A nanobody against a DUF1488 family protein from Sphingomonas gei

Target sequence: MTADQLEIDTRSVFDNIDARQVEFEAEVDGDDYQFAVQYSVLEALTGEAPDGDAEIKFNQMIDAVKDASLAALSRDSDREIIVVSENDLDQ

Starting nanobody sequence: QVQLQESGGGLVQAGGSLRLSCAASAALDDFRVVGWYRQAPGKERAAAAAARRGGGTQAADSVKGRFTISRDNAKNTVYLQMNSLKPEDTAVYYCAAIRVNSVGDVYWGQGTQVTVSS

The predicted pose of the binder on its target:
Amino acid sequence: MTADQLEIDTRSVFDNIDARQVEFEAEVDGDDYQFAVQYSVLEALTGEAPDGDAEIKFNQMIDAVKDASLAALSRDSDREIIVVSENDLDQ
Amino acid sequence: QVQLQESGGGLVQAGGSLRLSCAASAALDDFRVVGWYRQAPGKERAAAAAARRGGGTQAADSVKGRFTISRDNAKNTVYLQMNSLKPEDTAVYYCAAIRVNSVGDVYWGQGTQVTVSS
């Protein structure tokens, strides 16, 4: 998986407060995938845990979120939902 | 392009109340989220409260029970009702919004100063 671009379906973006993650669908190399970006990723990127503002943080850090999502996909593309965690951030 | 204009800031005594307004240049239903951030002197900008398009609202733990966010669709305006104000609520308050059909764009207002004196 060497795609440079993750094409987010903008209408799919959903802040799942109960699961503490922002969910979205995106196309990578012509295939559709479901992603879940954990709040801990947004906290690592912005310095503060989401508290009613997870979508704002998601949008503010969208380039880093996309990079981490591609890393998560490359790590384990067999999952029904690709979970993006702090381990997928480039440090 | 969306413009957000905050108003209603000012000086208020501890224990008092203040209502901030965020007027948007687009219909409120065009936004997935509209929220209020605040930045106290020497601190990072932190969330205060947010309203989602479906009607859900959330307030930060530090202001829960004291701050209430609401909206008036006819005026394209989101409000922050701040009650039981404390000196630690002193900050510049910013309105921020995300459009329903966009990713990566966050719109910010210019900020309005709230000062709570003891």

The site comprised the target's E55–I62 helical stretch, the acidic loop before it (E48, D51, G52, D53), and scattered residues from I8 to I17. The starting binder met the helix mainly through CDR1 and CDR3, and the loop through CDR2 and its framework. Both chains are numbered sequentially, without an antibody numbering scheme. All structures and binding changes here were computed, and none was measured.

Design 1. V100→R changed a CDR3 valine that only grazed target T10. Under this mutation, predicted affinity held steady, and the starting design remained the current lead. Arginine stayed just as peripheral, so its charge apparently found no partner.

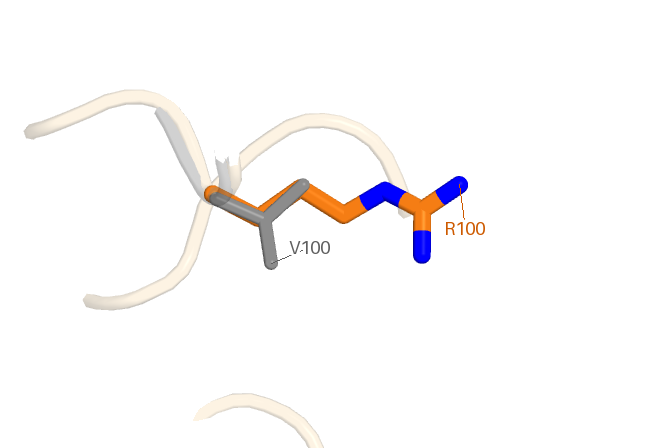
V100→R, with the old side chain gray and the new one orange; target residues, blue in these close-ups, are too distant to appear here. Throughout, dashed lines are the polar contacts of just the one model drawn; the text follows the consensus of the predictions, so the two can differ.

Design 2. A59→L enlarged a CDR2 alanine at the fringe of target D51. The binder bearing it was predicted to bind as well as the current lead, and was not kept. Leucine came no closer to D51. Elsewhere, binder V106 gained contact with target I56 and binder D61 lost its backbone hydrogen bond to target D51, with no evident net effect.

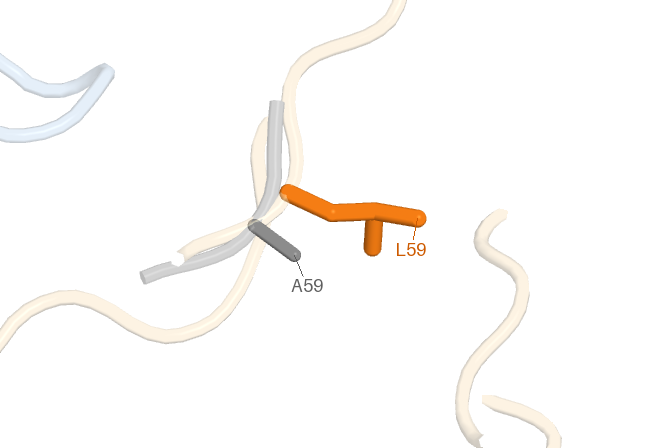
A59→L, with no target residue near enough to draw.

Design 3. S102→K replaced a CDR3 serine that brushed target T10 and N59. The mutation was predicted to be neutral for binding and was set aside. Lysine brushed the same uncharged residues, suggesting that a positive charge earns little on this acidic target without a carboxylate in reach.

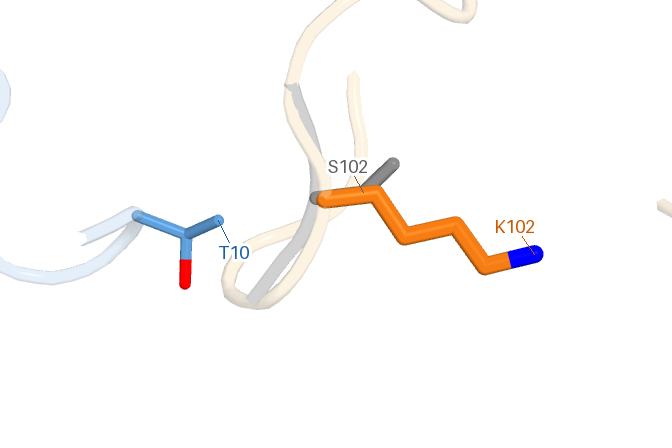
S102→K beside target T10.

Design 4. D105→S removed a CDR3 charge lying at the edge of target N59. In the prediction, this binder performed like the current lead, which stayed in place. Serine was equally marginal. Binder Q58 picked up target I17, and binder V106 traded target N59 for I56, but the aspartate seemed to be neither an asset nor a liability.

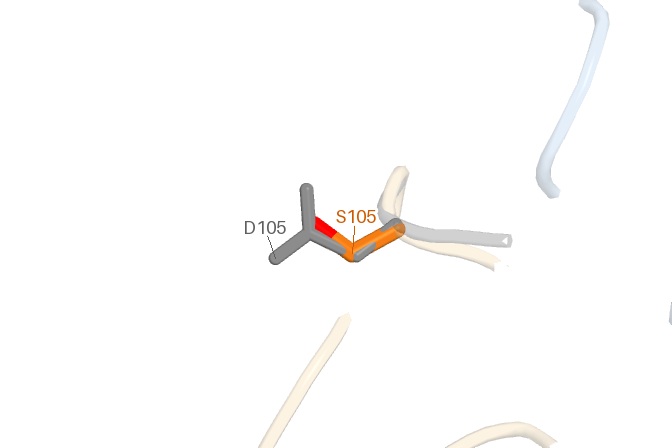
D105→S, with no target residue in drawing range.

Design 5. I98→M altered a CDR3 isoleucine seated against E55, I56 and N59 of the target helix. Predicted binding was worse than the current lead's, and the mutation was dropped. The variant could not be placed reliably, leaving its contacts unknown. Methionine is similarly hydrophobic but unbranched and flexible, so the shape of isoleucine may have mattered.

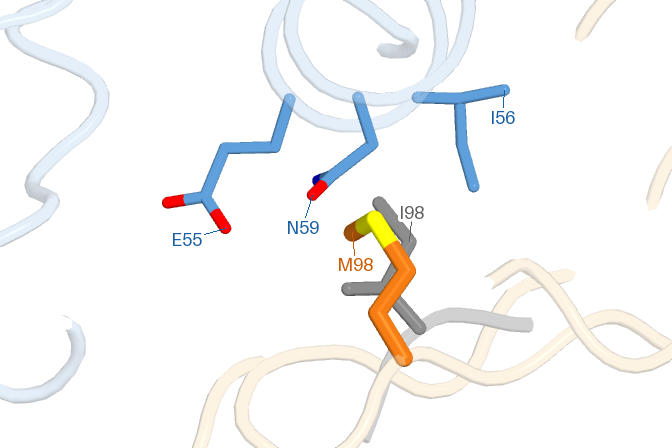
I98→M with target E55, I56 and N59.

Design 6. I98→F put an aromatic ring in place of the same isoleucine, against target E55, I56 and N59. The predicted result was a large setback, so I98 stayed. Again no dependable binding arrangement emerged. Together, the two substitutions suggested a close fit that suited a compact, branched side chain and accommodated a ring especially badly.

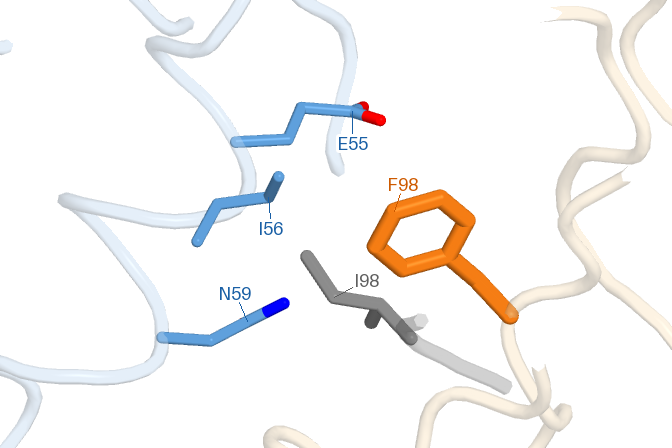
I98→F with target E55, I56 and N59.

Design 7. V103→I lengthened a CDR3 valine that rested on target I8, T10 and I62. Under this mutation, predicted affinity went up, and the design became the current lead. Isoleucine touched the same residues. Its extra carbon probably filled this largely hydrophobic patch more fully while preserving valine's branching near the backbone.

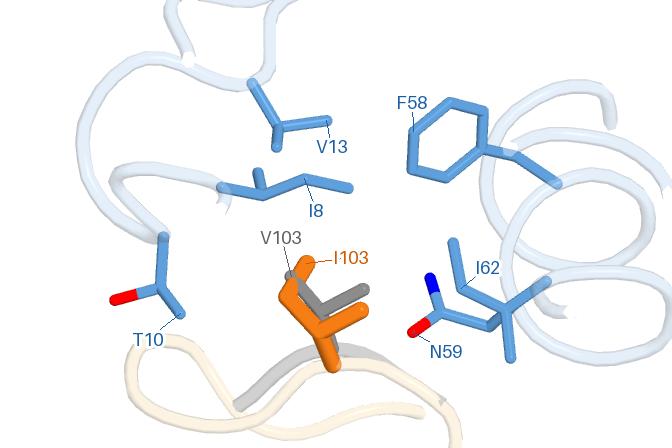
V103→I among target I8, T10, V13, F58, N59 and I62.

Design 8. R32→K changed a CDR1 arginine that lay against target E55, formed a salt bridge with it, and hydrogen-bonded to the backbone of target T10. The binder bearing lysine was predicted to bind far better than the current lead and replaced it, carrying I103 forward. Lysine kept both interactions with E55 but hydrogen-bonded to the backbone of target V13 instead, while binder V33 lost contact with E55. The smaller charged tip may have fitted better between the carboxylate and the target backbone.

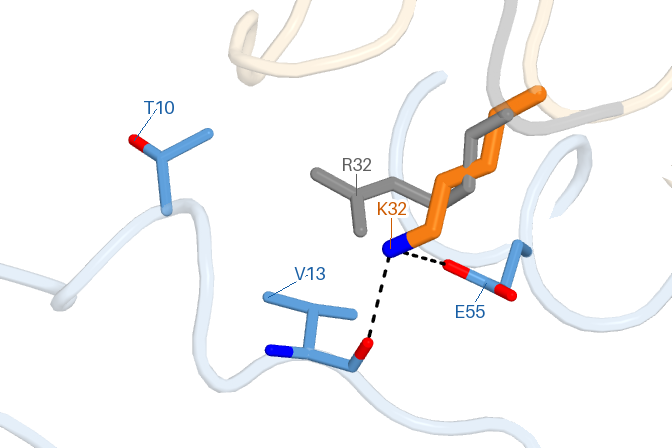
R32→K with target T10, V13 and E55.

Design 9. A96→T enlarged an alanine at the base of CDR3 that lightly touched target I56. The mutation was predicted to be detrimental to binding and was discarded. Threonine made the same faint contact, so the contacts did not explain the loss. A branched, polar side chain might have disturbed the footing of the loop.

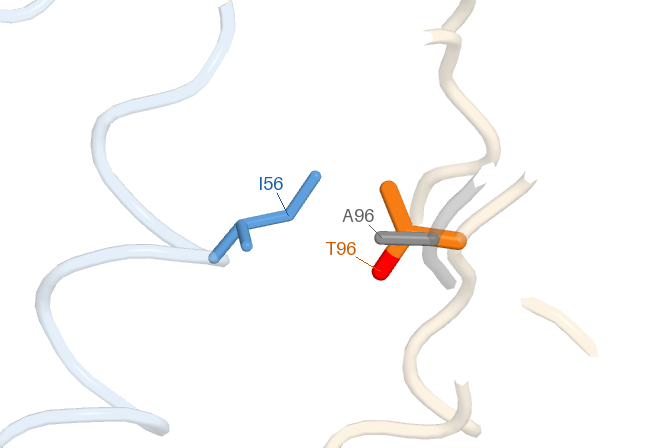
A96→T near target I56.

Design 10. Q58→S shortened a CDR2 glutamine that, in the current lead, hydrogen-bonded to target D51 and lay against D51 and G52. This binder was predicted to perform like the current lead, so glutamine was retained. Serine stayed against D51 but gave up the hydrogen bond and G52, implying that neither was essential.

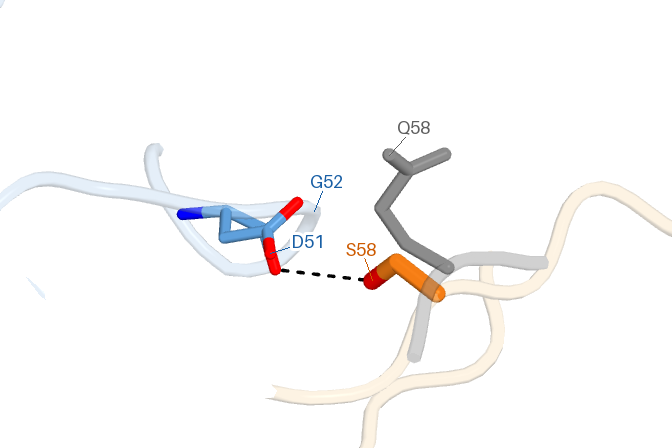
Q58→S beside target D51 and G52.

Design 11. Q58→L made the same CDR2 position hydrophobic, replacing the glutamine that engaged target D51 and G52. Against the current lead, modelled binding was worse, and leucine was not adopted. It touched G52 but left D51, and binder A47 exchanged its backbone hydrogen bond to target E48 for contact with D53. Since serine had also lost the bond to D51, the likelier cause was a bulky nonpolar group sitting poorly beside the acidic loop.

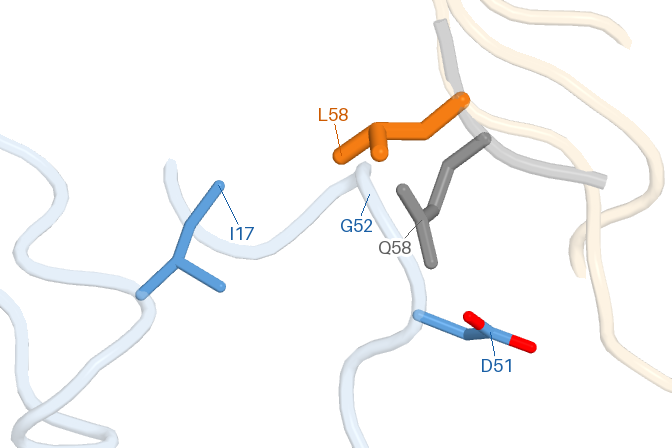
Q58→L with target I17, D51 and G52.

Design 12. N101→Y replaced a CDR3 asparagine that skimmed target T10 and R11. The prediction amounted to a neutral change, leaving the current lead as it was. Tyrosine settled against R11, as aromatic rings often do with arginine, but this contact was perhaps too exposed to contribute much.

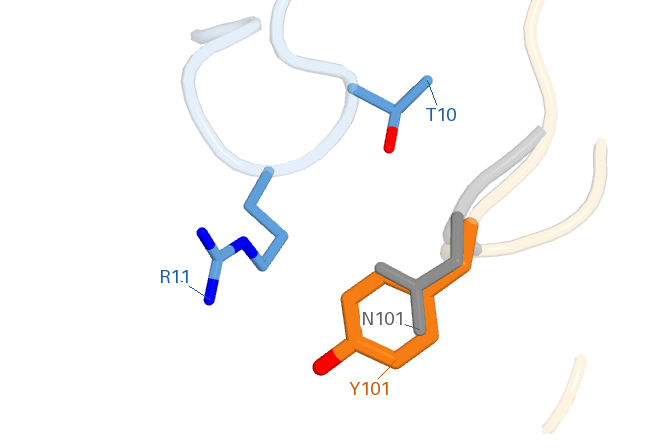
N101→Y with target T10 and R11.

Design 13. G104→Y added a large side chain to a CDR3 glycine whose backbone hydrogen-bonded to target N59. Under this mutation, predicted affinity fell sharply, and glycine stayed. No trustworthy model of the complex resulted. Glycine probably let the loop approach the helix closely, or adopt a backbone shape that tyrosine disfavors.

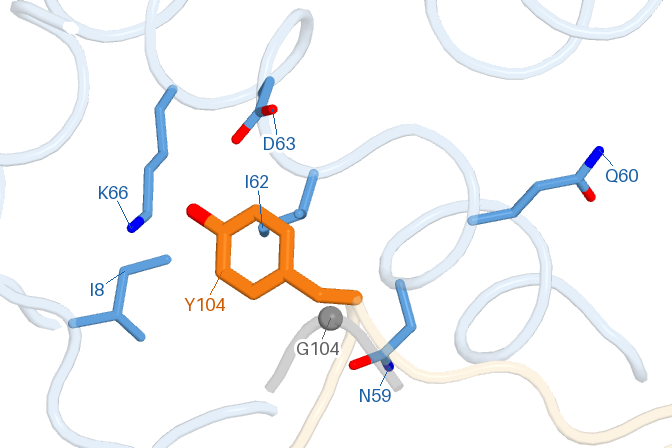
G104→Y laid onto the earlier design's pose, with target I8, N59, Q60, I62, D63 and K66.

Design 14. I103→F enlarged the CDR3 isoleucine, which in the current lead rested on target T10 and I62. The binder bearing phenylalanine was predicted to bind far worse, and was abandoned. The ring reached target I8 and F58 as well, while binder Q58 lost its hydrogen bond to target D51. Broader contact did not mean a better fit: the patch seemed to have room for a little more than valine, but a rigid ring may have displaced the binder.

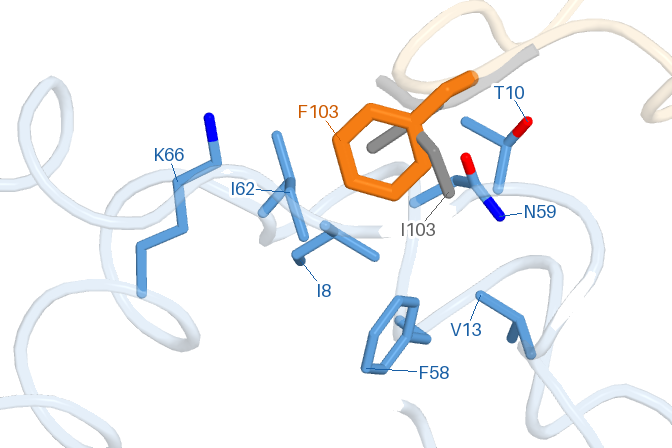
I103→F among target I8, T10, V13, F58, N59, I62 and K66.

Design 15. R99→L changed a CDR3 arginine with no consistent target contact. The mutation was predicted to be neutral for binding and was not carried forward. Leucine did not engage the target either, which probably explained why losing the charge mattered so little.

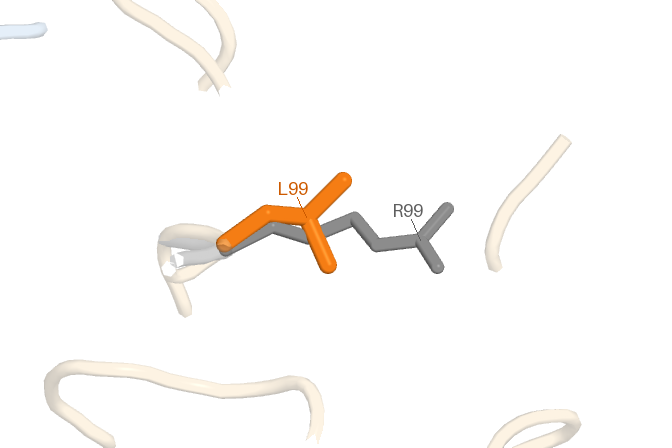
R99→L, with no target residue close enough to show.

Design 16. V106→I extended a CDR3 valine lying against target N59 and Q60. In the prediction, this binder underperformed the current lead, so valine remained. Isoleucine kept those neighbors, and binder Q58 lost its hydrogen bond to target D51, a loss that design 10 had tolerated. The contacts gave no clear explanation, although this polar part of the helix may have offered no room or reward for another carbon.

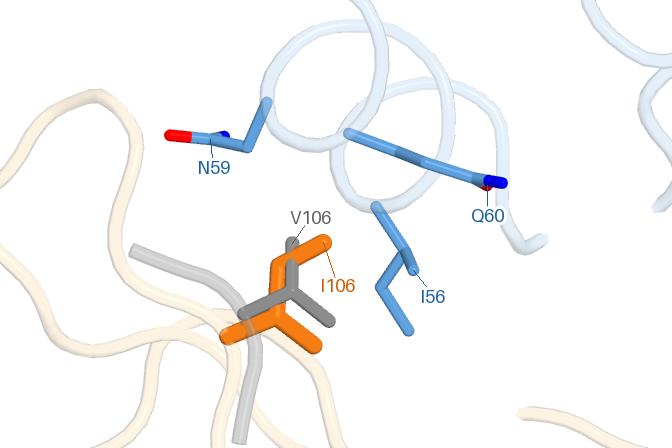
V106→I with target I56, N59 and Q60.

Design 17. R52→L replaced a CDR2 arginine that leaned on target I17. Predicted binding was far worse than the current lead's, and the mutation was rejected. Leucine only grazed target I17 and G52, and binder Q58 lost both its hydrogen bond and its packing with target D51. Arginine's reach, and possibly its charge near an acidic surface, may have held CDR2 in place.

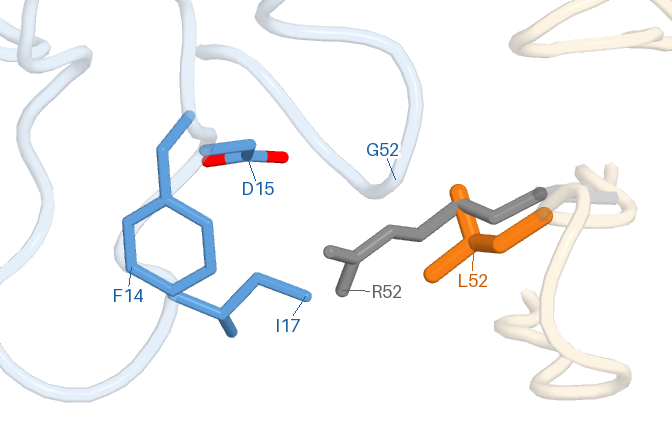
R52→L with target F14, D15, I17 and G52.

Design 18. N101→D introduced a negative charge at the CDR3 asparagine bordering target T10 and R11. The predicted result was a neutral change, and it was not retained. Aspartate merely brushed T10 and formed no salt bridge with R11. As with tyrosine, the position appeared too peripheral for its chemistry to count.

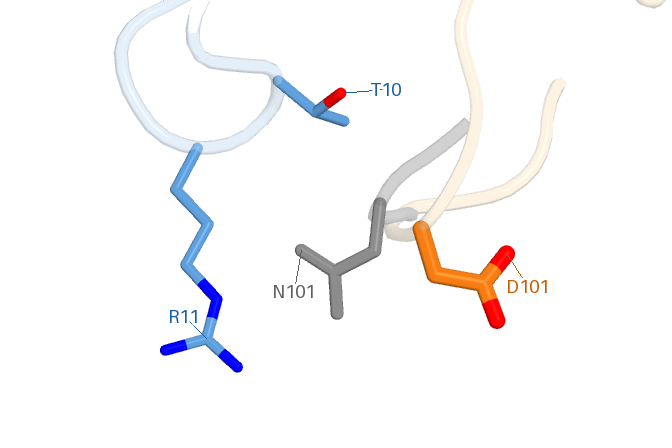
N101→D with target T10 and R11.

Design 19. R52→P put proline in place of the CDR2 arginine that contacted target I17. Under this mutation, predicted affinity went down, and arginine was kept. Proline lost I17 and only skimmed target G52, while binder Q58 again lost its hydrogen bond to target D51. Both replacements pointed to a need for a long side chain, though the contacts did not explain why proline cost less than leucine.

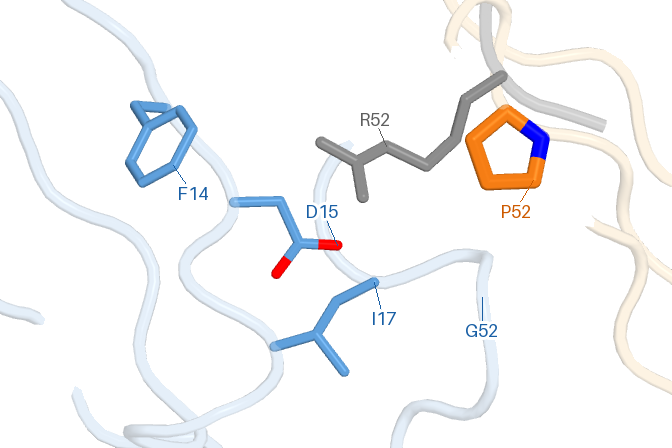
R52→P with target F14, D15, I17 and G52.

The best design overall was design 8, carrying R32→K + V103→I. It had a confidently modelled interface and was predicted to bind far better than the starting nanobody.

Final sequence: QVQLQESGGGLVQAGGSLRLSCAASAALDDFKVVGWYRQAPGKERAAAAAARRGGGTQAADSVKGRFTISRDNAKNTVYLQMNSLKPEDTAVYYCAAIRVNSIGDVYWGQGTQVTVSS

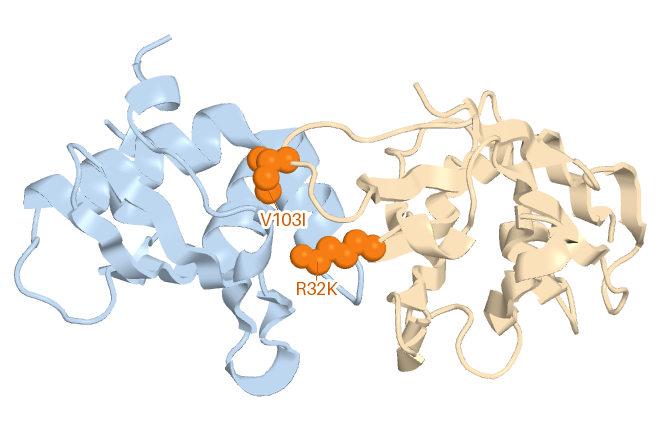
The whole final complex, with the target pale blue, the binder pale orange, and the side chains that differ from the start as orange spheres.

For this target, the predictions favored lysine at binder position 32, linking target E55 to the V13 backbone, and isoleucine at 103, against target T10 and I62. Along the helix they favored keeping the binder's branched I98, side-chain-free G104 and compact V106, with a small A96 at the base of CDR3. In CDR2 they favored the long R52 against target I17, and a polar glutamine or serine at 58 beside target D51. Binder V33, Y37, A47 and A50 completed the modelled interface with target I56 and the acidic loop, but were never varied.

The predictions argued most strongly against aromatic rings at binder positions 98, 103 and 104, and against leucine at 52. Methionine at 98, threonine at 96, isoleucine at 106, leucine at 58 and proline at 52 were also disfavored. Binder positions 59, 99 to 102 and 105 tolerated the mutations tried without gaining from them. The predicted gains came from small adjustments of shape at positions already in close contact with the target.